Scientist: What is the target?

Colleague: It is thioredoxin from Paenibacillus, a small protein of the family that reduces disulfide bonds in other proteins.

Scientist: Here is the target sequence: MTICHSTDTTFKADLKHEGLTLVNFWAPWCGPCRSFAPILERFDQEYSNVVRVLKINADEQPNTVAHYGILSLPTTILFKNGEPIDKILGAVHIDKLKQCIPDKNN

The binder is a nanobody, which starts as: EVQLVESGGGLVQPGGSLRLSCTTSTSLSSIEIVGWYRQAPGKQRELVASILNDDRTTYADSMKGRFTISRDNARNTVFLEMNNLTTEDTAVYYCNAGVLATPDLFALYWGQGTQVTVSS

Backbone model:
Amino acid sequence: MTICHSTDTTFKADLKHEGLTLVNFWAPWCGPCRSFAPILERFDQEYSNVVRVLKINADEQPNTVAHYGILSLPTTILFKNGEPIDKILGAVHIDKLKQCIPDKNN
Amino acid sequence: EVQLVESGGGLVQPGGSLRLSCTTSTSLSSIEIVGWYRQAPGKQRELVASILNDDRTTYADSMKGRFTISRDNARNTVFLEMNNLTTEDTAVYYCNAGVLATPDLFALYWGQGTQVTVSS
Repeated sequence: MTICHSTDTTFKADLKHEGLTLVNFWAPWCGPCRSFAPILERFDQEYSNVVRVLKINADEQPNTVAHYGILSLPTTILFKNGEPIDKILGAVHIDKLKQCIPDKNN
Repeated sequence: EVQLVESGGGLVQPGGSLRLSCTTSTSLSSIEIVGWYRQAPGKQRELVASILNDDRTTYADSMKGRFTISRDNARNTVFLEMNNLTTEDTAVYYCNAGVLATPDLFALYWGQGTQVTVSS
């Protein structure tokens, strides 16, 4: 499943009303963001039935960046029912992403 | 922490030009990217142009050819030269900087903005 790219105008609708959405803020010039991208793709492939994954280009979507107070990249926020419940700063190992998702216990 | 101070805004007639300055509190050579954004009344903030520490630049399609971003490391300043201005360019212009804080994380800093008003 291809990760959806959200925008300032579509973001609220792109969040799951019920359930989990993981949102990654990134930028093309951000080296750590480029290193994190394949990790996020593997996570999405494994967890897409449990959590929706969205990406937001911080250069092109400055209003959502400002609304959630994004002061570093990459930043990943876990939403539950449209509300932020967890935040991960920086490029991290996939295990850190998996630890945030309580419903994917293997 | 990096502080950014914008200057050079003001009132200008259509067809006119302005040069905005963004002065950084730390050495500009240690800042990976500086960008200019703008927000017009009732509109969303948008990218205008950005420049990397290796001088590669990016411009929003609507600004290409009219606006030029450049940097002067000796003065710790990034400039935005704006030519052939129209009333549609009226906005608050913000400077933004990205600094590699760790190998895995960029920190972002914003200035307070400078007003540009294009009016006859």

Where does it sit?

Colleague: The site is mostly loops, covering target residues W29 to P32, A58, D59, P62, N63, I70 to P74 and L89 to A91. The binder's CDR3 loop runs along target L71 to L73, while its framework meets target D59, P62 and N63. Numbering is sequential along each chain, with no antibody scheme. All structures and outcomes here are computed predictions, so real binding may differ.

Scientist: The starting design is our reference. The first candidate has L to F at position 100 and L to R at position 108, both in CDR3. Binder L100 rests on target P32, while L108 touches target W29, L71 and L73 and shares a backbone hydrogen bond with L71. What happens?

Colleague: This is expected to be a much weaker binder. No reliable pose emerges, so there are no new contacts to read. Putting a charge against those hydrophobic target residues could be costly, but the two mutations cannot be separated here.

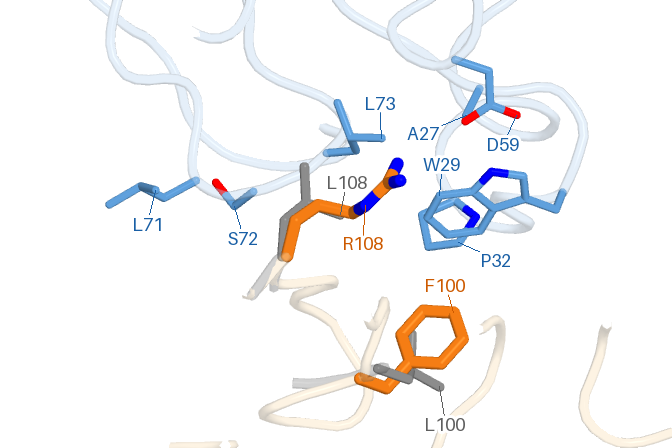
L to F at position 100 and L to R at position 108 are laid onto the earlier pose near target W29, P32, L71 and L73, with old side chains gray, new ones orange and target residues blue. Each close-up shows one of several predicted models, with close polar atoms joined by dashes; the text goes by what most predictions agree on, which may be fewer bonds.

Scientist: What about D to S at position 104? That CDR3 aspartate lies against target A91, and their backbones share a hydrogen bond.

Colleague: Predicted binding is about the same, so the reference stays. Serine keeps both contacts, probably because a backbone hydrogen bond does not need a particular side chain.

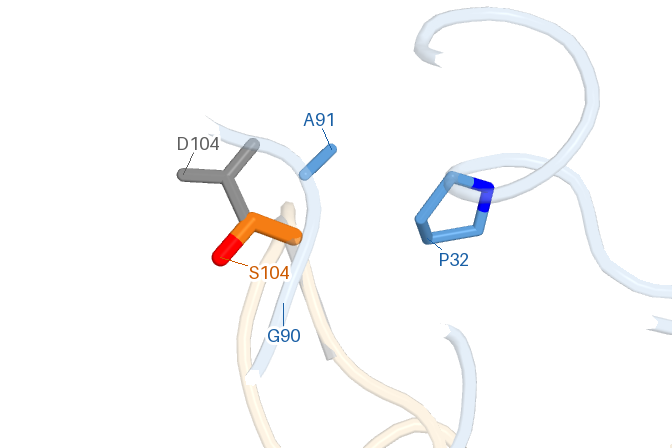
D to S at position 104 is shown with target P32, G90 and A91.

Scientist: And P to D at position 103, where the CDR3 proline only grazes target P32?

Colleague: It is expected to be neither a stronger nor a weaker binder, and is not kept. Aspartate also just brushes P32, and binder L105 loses its contact with target G90. Position 103 seems too peripheral for this swap to matter.

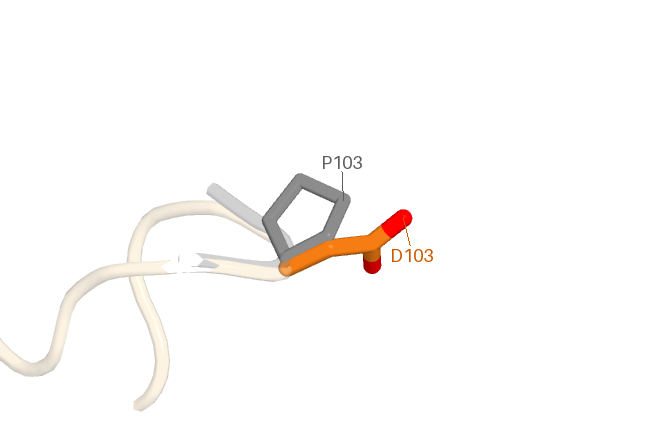
P to D at position 103 is shown, with no target residue near enough to draw.

Scientist: Next comes F to Y at position 106 with L to Q at position 108. Binder F106, also in CDR3, sits against target W29, C30 and P32 and makes a backbone hydrogen bond with L73. Binder L108 covers target W29, L71 and L73.

Colleague: A far weaker binder is expected, and it cannot be placed on the target with confidence. Both mutations bring polar groups to a largely hydrophobic surface, where they might shed water without finding a partner. Either or both could be responsible.

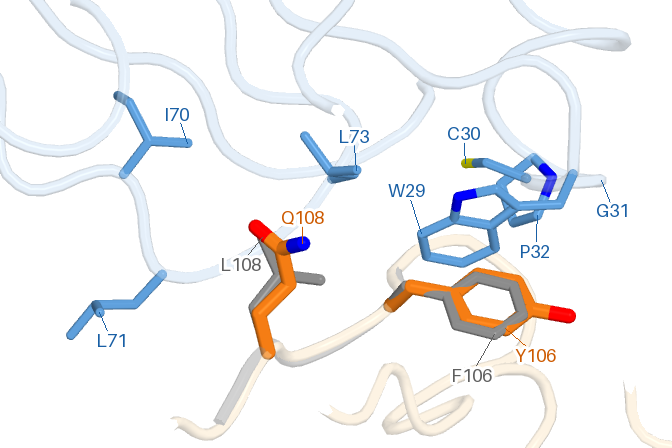
F to Y at position 106 and L to Q at position 108 are shown with target W29, C30, P32, L71 and L73.

Scientist: Suppose those same residues, with their hydrophobic contacts and backbone bonds, change differently: F to L at position 106 and L to P at position 108.

Colleague: That too is expected to be a much weaker binder, again without a trustworthy pose. Proline lacks a backbone NH and restricts the chain's shape, so it may disrupt the pairing with target L71. The leucine could contribute as well.

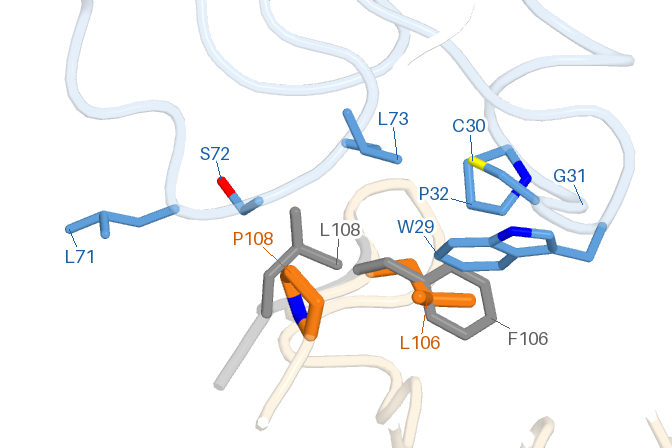
F to L at position 106 and L to P at position 108 are shown with target W29, C30, P32 and L71 to L73.

Scientist: How does G to E at position 98 fare? This CDR3 glycine hardly reaches target W29.

Colleague: The candidate is expected to be a weaker binder, so the starting design remains the reference. The nanobody adopts a different pose, in which its E98 forms a salt bridge with target K87. A long, charged side chain may not fit beside W29 in the original arrangement.

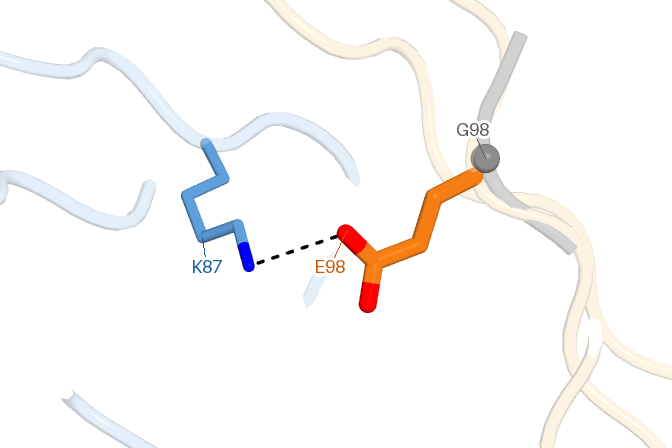
G to E at position 98 is shown with target K87, with the old binder laid onto the new pose.

Scientist: Another candidate has G to A at position 98 and D to N at position 104. The glycine skims target W29, and the aspartate touches target A91 and bonds to its backbone. What is the outcome?

Colleague: It is expected to be a much stronger binder and becomes the reference, carrying both mutations forward. Binder A98 now presses on W29, and N104 keeps the A91 contacts. Elsewhere, binder E32 gains contact with W29, binder Y37 gains a hydrogen bond to the backbone of target D59, and binder L108 no longer touches W29. Alanine's methyl group plausibly fills a small gap by the tryptophan, though neither mutation is tested alone.

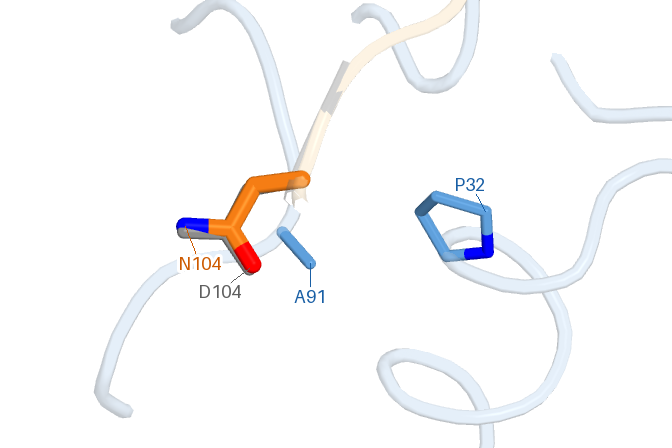
D to N at position 104 is shown with target P32 and A91.

Scientist: From that reference, take E to N at position 32 and F to L at position 106. Binder E32, in CDR1, leans on target W29, and F106 meets target W29, C30 and P32.

Colleague: The expectation is a far weaker binder. N32 has no stable contact with the target, and binder Y37 loses its bond to the backbone of target D59. L106 retains the phenylalanine's contacts, including the backbone bond to target L73. Two smaller side chains may cover W29 less well, but their shares are unknown.

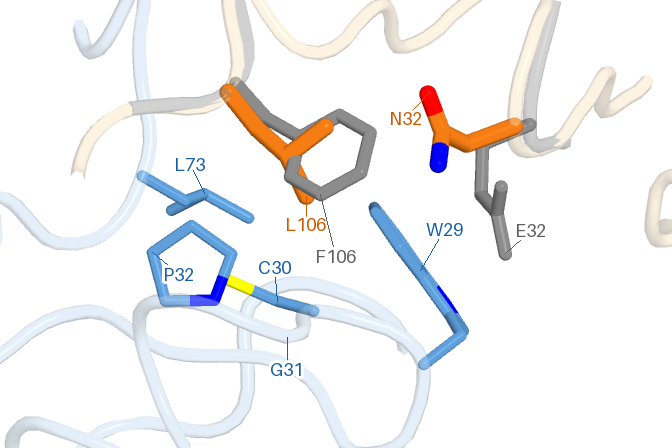
E to N at position 32 and F to L at position 106 are shown with target W29, C30, P32 and L73.

Scientist: What about L to I at position 100? In this reference, the leucine only brushes target P32.

Colleague: This should be a comparable binder by prediction, and the reference stands. Isoleucine makes no lasting target contact, which suggests that the light touch on P32 contributes little.

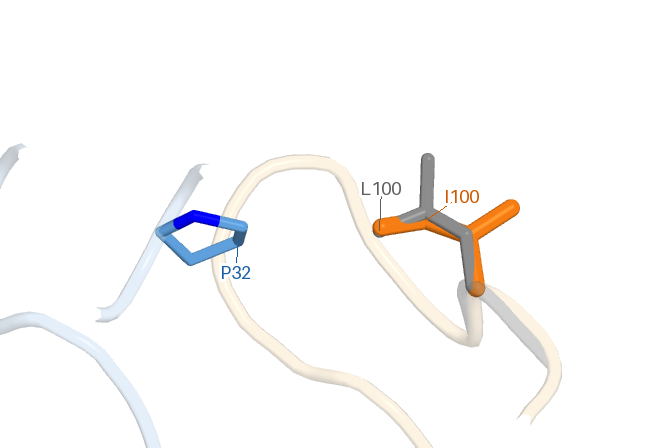
L to I at position 100 is shown with target P32.

Scientist: And L to F at position 100, starting from that same glancing contact with P32?

Colleague: That one is expected to be a weaker binder, even though phenylalanine settles against target P32. The contacts do not explain the loss. Perhaps the ring is awkward for the loop to accommodate; added contact is no guarantee of a better design.

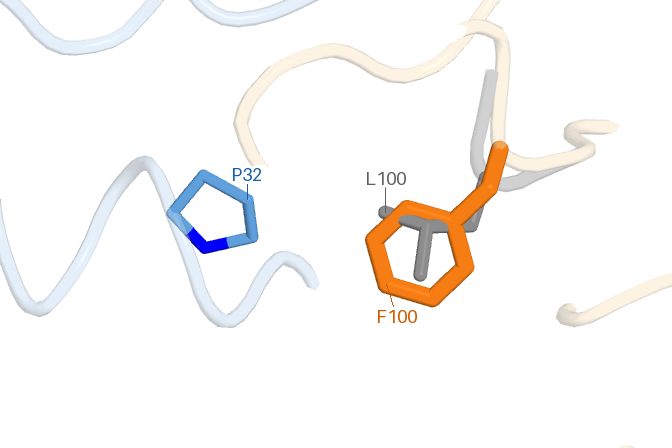
L to F at position 100 is shown with target P32.

Scientist: Now consider E to K at position 32 with F to L at position 106. Both original residues touch target W29, and F106 also meets target C30, P32 and the L73 backbone.

Colleague: A weaker binder is expected. K32 still lies on W29 and L106 keeps the old contacts, but binder Y37 loses its bond to the backbone of target D59. The drop is smaller than with N32 alongside the same L106, so a long side chain that reaches W29 may matter more at position 32 than the sign of its charge.

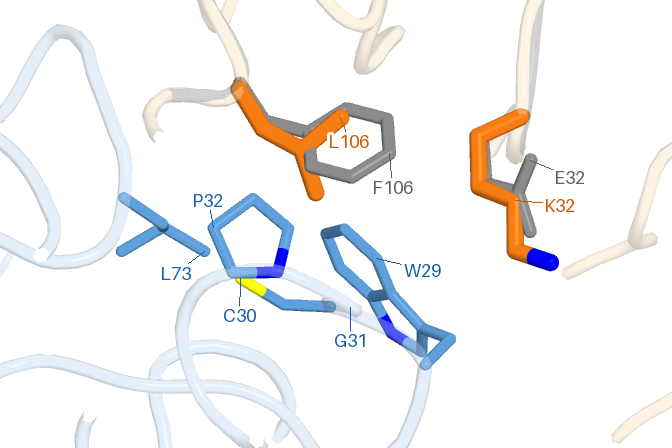
E to K at position 32 and F to L at position 106 are shown with target W29, C30, P32 and L73.

Scientist: What does L to S at position 108 do? Here the leucine lies along target L71, S72 and L73, with its backbone bonded to L71.

Colleague: It is expected to make a much weaker binder, with no dependable pose. Serine could in principle form the same backbone bond, so this single mutation suggests that the hydrophobic side chain is needed. That also fits the candidates carrying arginine, glutamine or proline here.

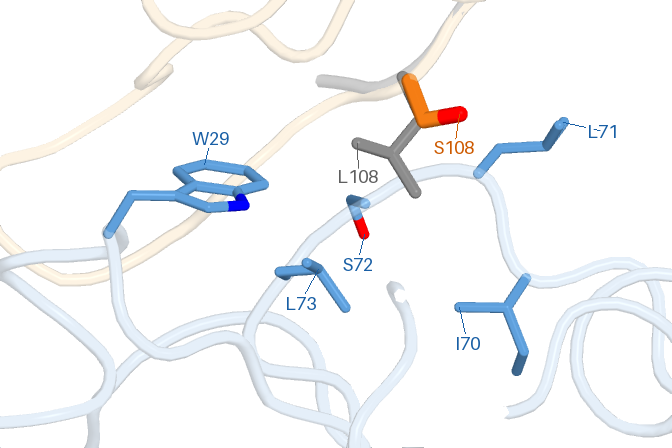
L to S at position 108 is laid onto the earlier pose beside target W29 and I70 to L73.

Scientist: Then take F to V at position 106 and L to M at position 108. The phenylalanine covers target W29, C30 and P32, and the leucine covers target L71 to L73.

Colleague: Expected binding is essentially unchanged, and the reference is retained. V106 touches the same residues, M108 additionally reaches target I70, and both backbone bonds survive, although binder Y37 loses its bond to the backbone of target D59. Methionine probably suits the site because it is hydrophobic and close to leucine in size. A ring at 106 appears dispensable in this pairing, though one mutation could be offsetting the other.

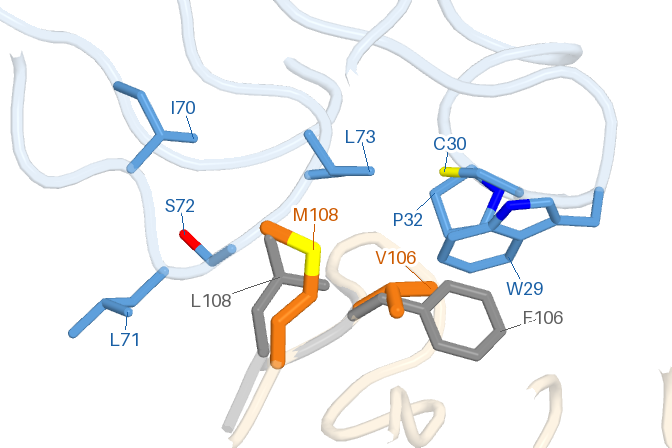
F to V at position 106 and L to M at position 108 are shown with target W29, C30, P32 and I70 to L73.

Scientist: What about I to R at position 33? This CDR1 isoleucine rests on target W29.

Colleague: The candidate is expected to be a stronger binder and becomes the reference. R33 keeps the W29 contact and also reaches target D59, forming a salt bridge. Binder Y37 now lies against D59 too. Arginine probably suits this spot because its hydrocarbon stem can cover the tryptophan while its positive tip meets the aspartate.

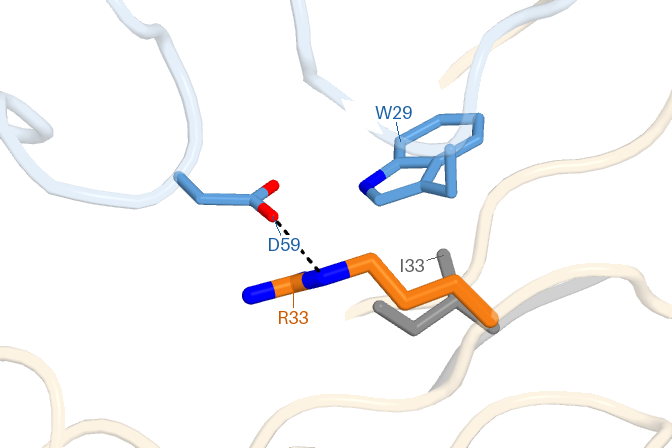
I to R at position 33 is shown with target W29 and D59.

Scientist: Next is R to S at position 33 with N to K at position 104. The arginine spans target W29 and D59, and the asparagine has a backbone bond to target A91.

Colleague: This pair is expected to give a far weaker binder. S33 touches W29 but loses the salt bridge, and the packing of binder Y37 against target D59 and of binder R45 against target P62 disappears. K104 keeps the backbone bond and lies against A91. Losing the salt bridge is a plausible cause, but a cost from lysine cannot be excluded.

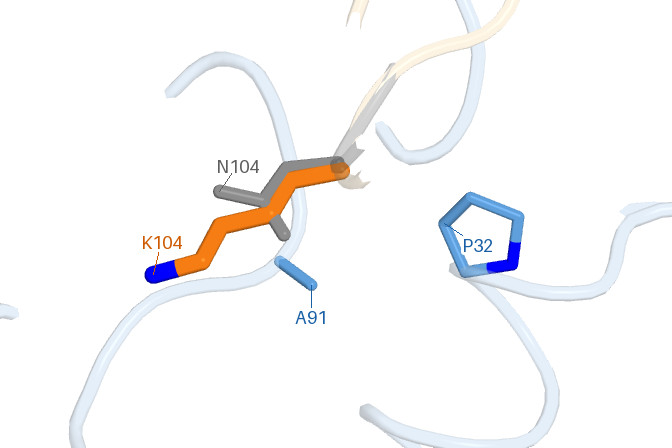
N to K at position 104 is shown with target P32 and A91.

Scientist: And L to I at position 28, a CDR1 residue with no persistent target contact?

Colleague: An equally strong binder, more or less, is expected, so the mutation is not kept. Isoleucine does not engage the target either, which probably explains the indifference.

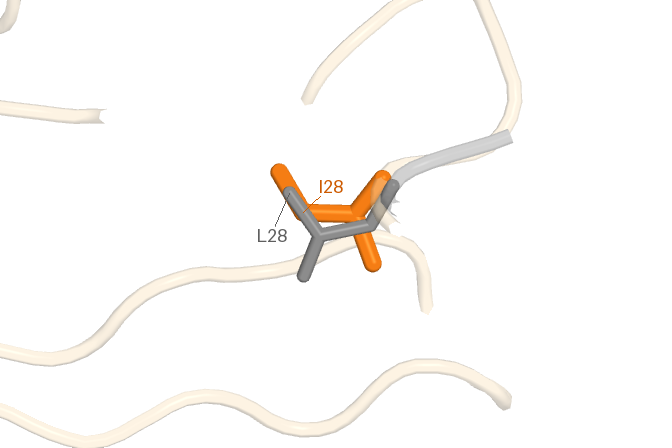
L to I at position 28 is shown, with no target residue near enough to draw.

Scientist: Which design is best overall?

Colleague: The one with I to R at position 33, G to A at position 98 and D to N at position 104. It is expected to be a much stronger binder than the start, and its interface is predicted with confidence. Its sequence is: EVQLVESGGGLVQPGGSLRLSCTTSTSLSSIERVGWYRQAPGKQRELVASILNDDRTTYADSMKGRFTISRDNARNTVFLEMNNLTTEDTAVYYCNAAVLATPNLFALYWGQGTQVTVSS

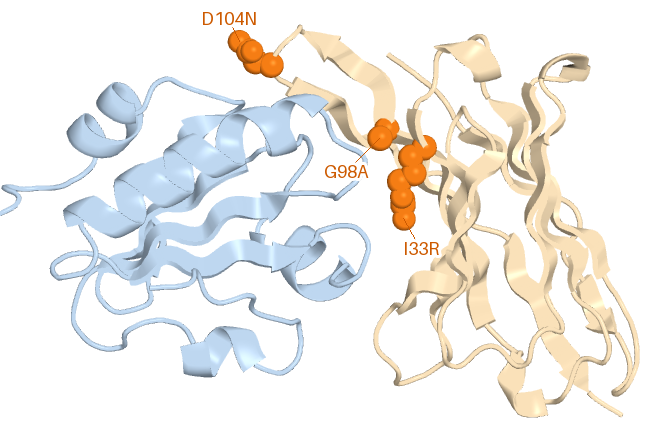
The whole final complex is shown with the target pale blue, the binder pale orange and the side chains that differ from the start as orange spheres.

Scientist: So what does this target want from a binder?

Colleague: The predictions favor surrounding target W29, here with binder E32, R33, L52, A98 and F106. They point to a small side chain at 98, a long one at 32, and arginine at 33 to pair with target D59. They also favor hydrophobic residues at 106 and 108, with backbones bonded to target L73 and L71; phenylalanine with leucine and valine with methionine fare similarly. Binder position 104 bonds to target A91 through its backbone with several different side chains. Binder L105 and framework residues Y37, Q44 and R45 complete the interface, though they, like L52, are never varied.

The predictions argue against polar residues or proline at 108, glutamate at 98 and phenylalanine at 100. Short polar residues at 32 or 33, and leucine or tyrosine at 106, also look unfavorable, but that evidence, like the case against proline, comes only from paired mutations.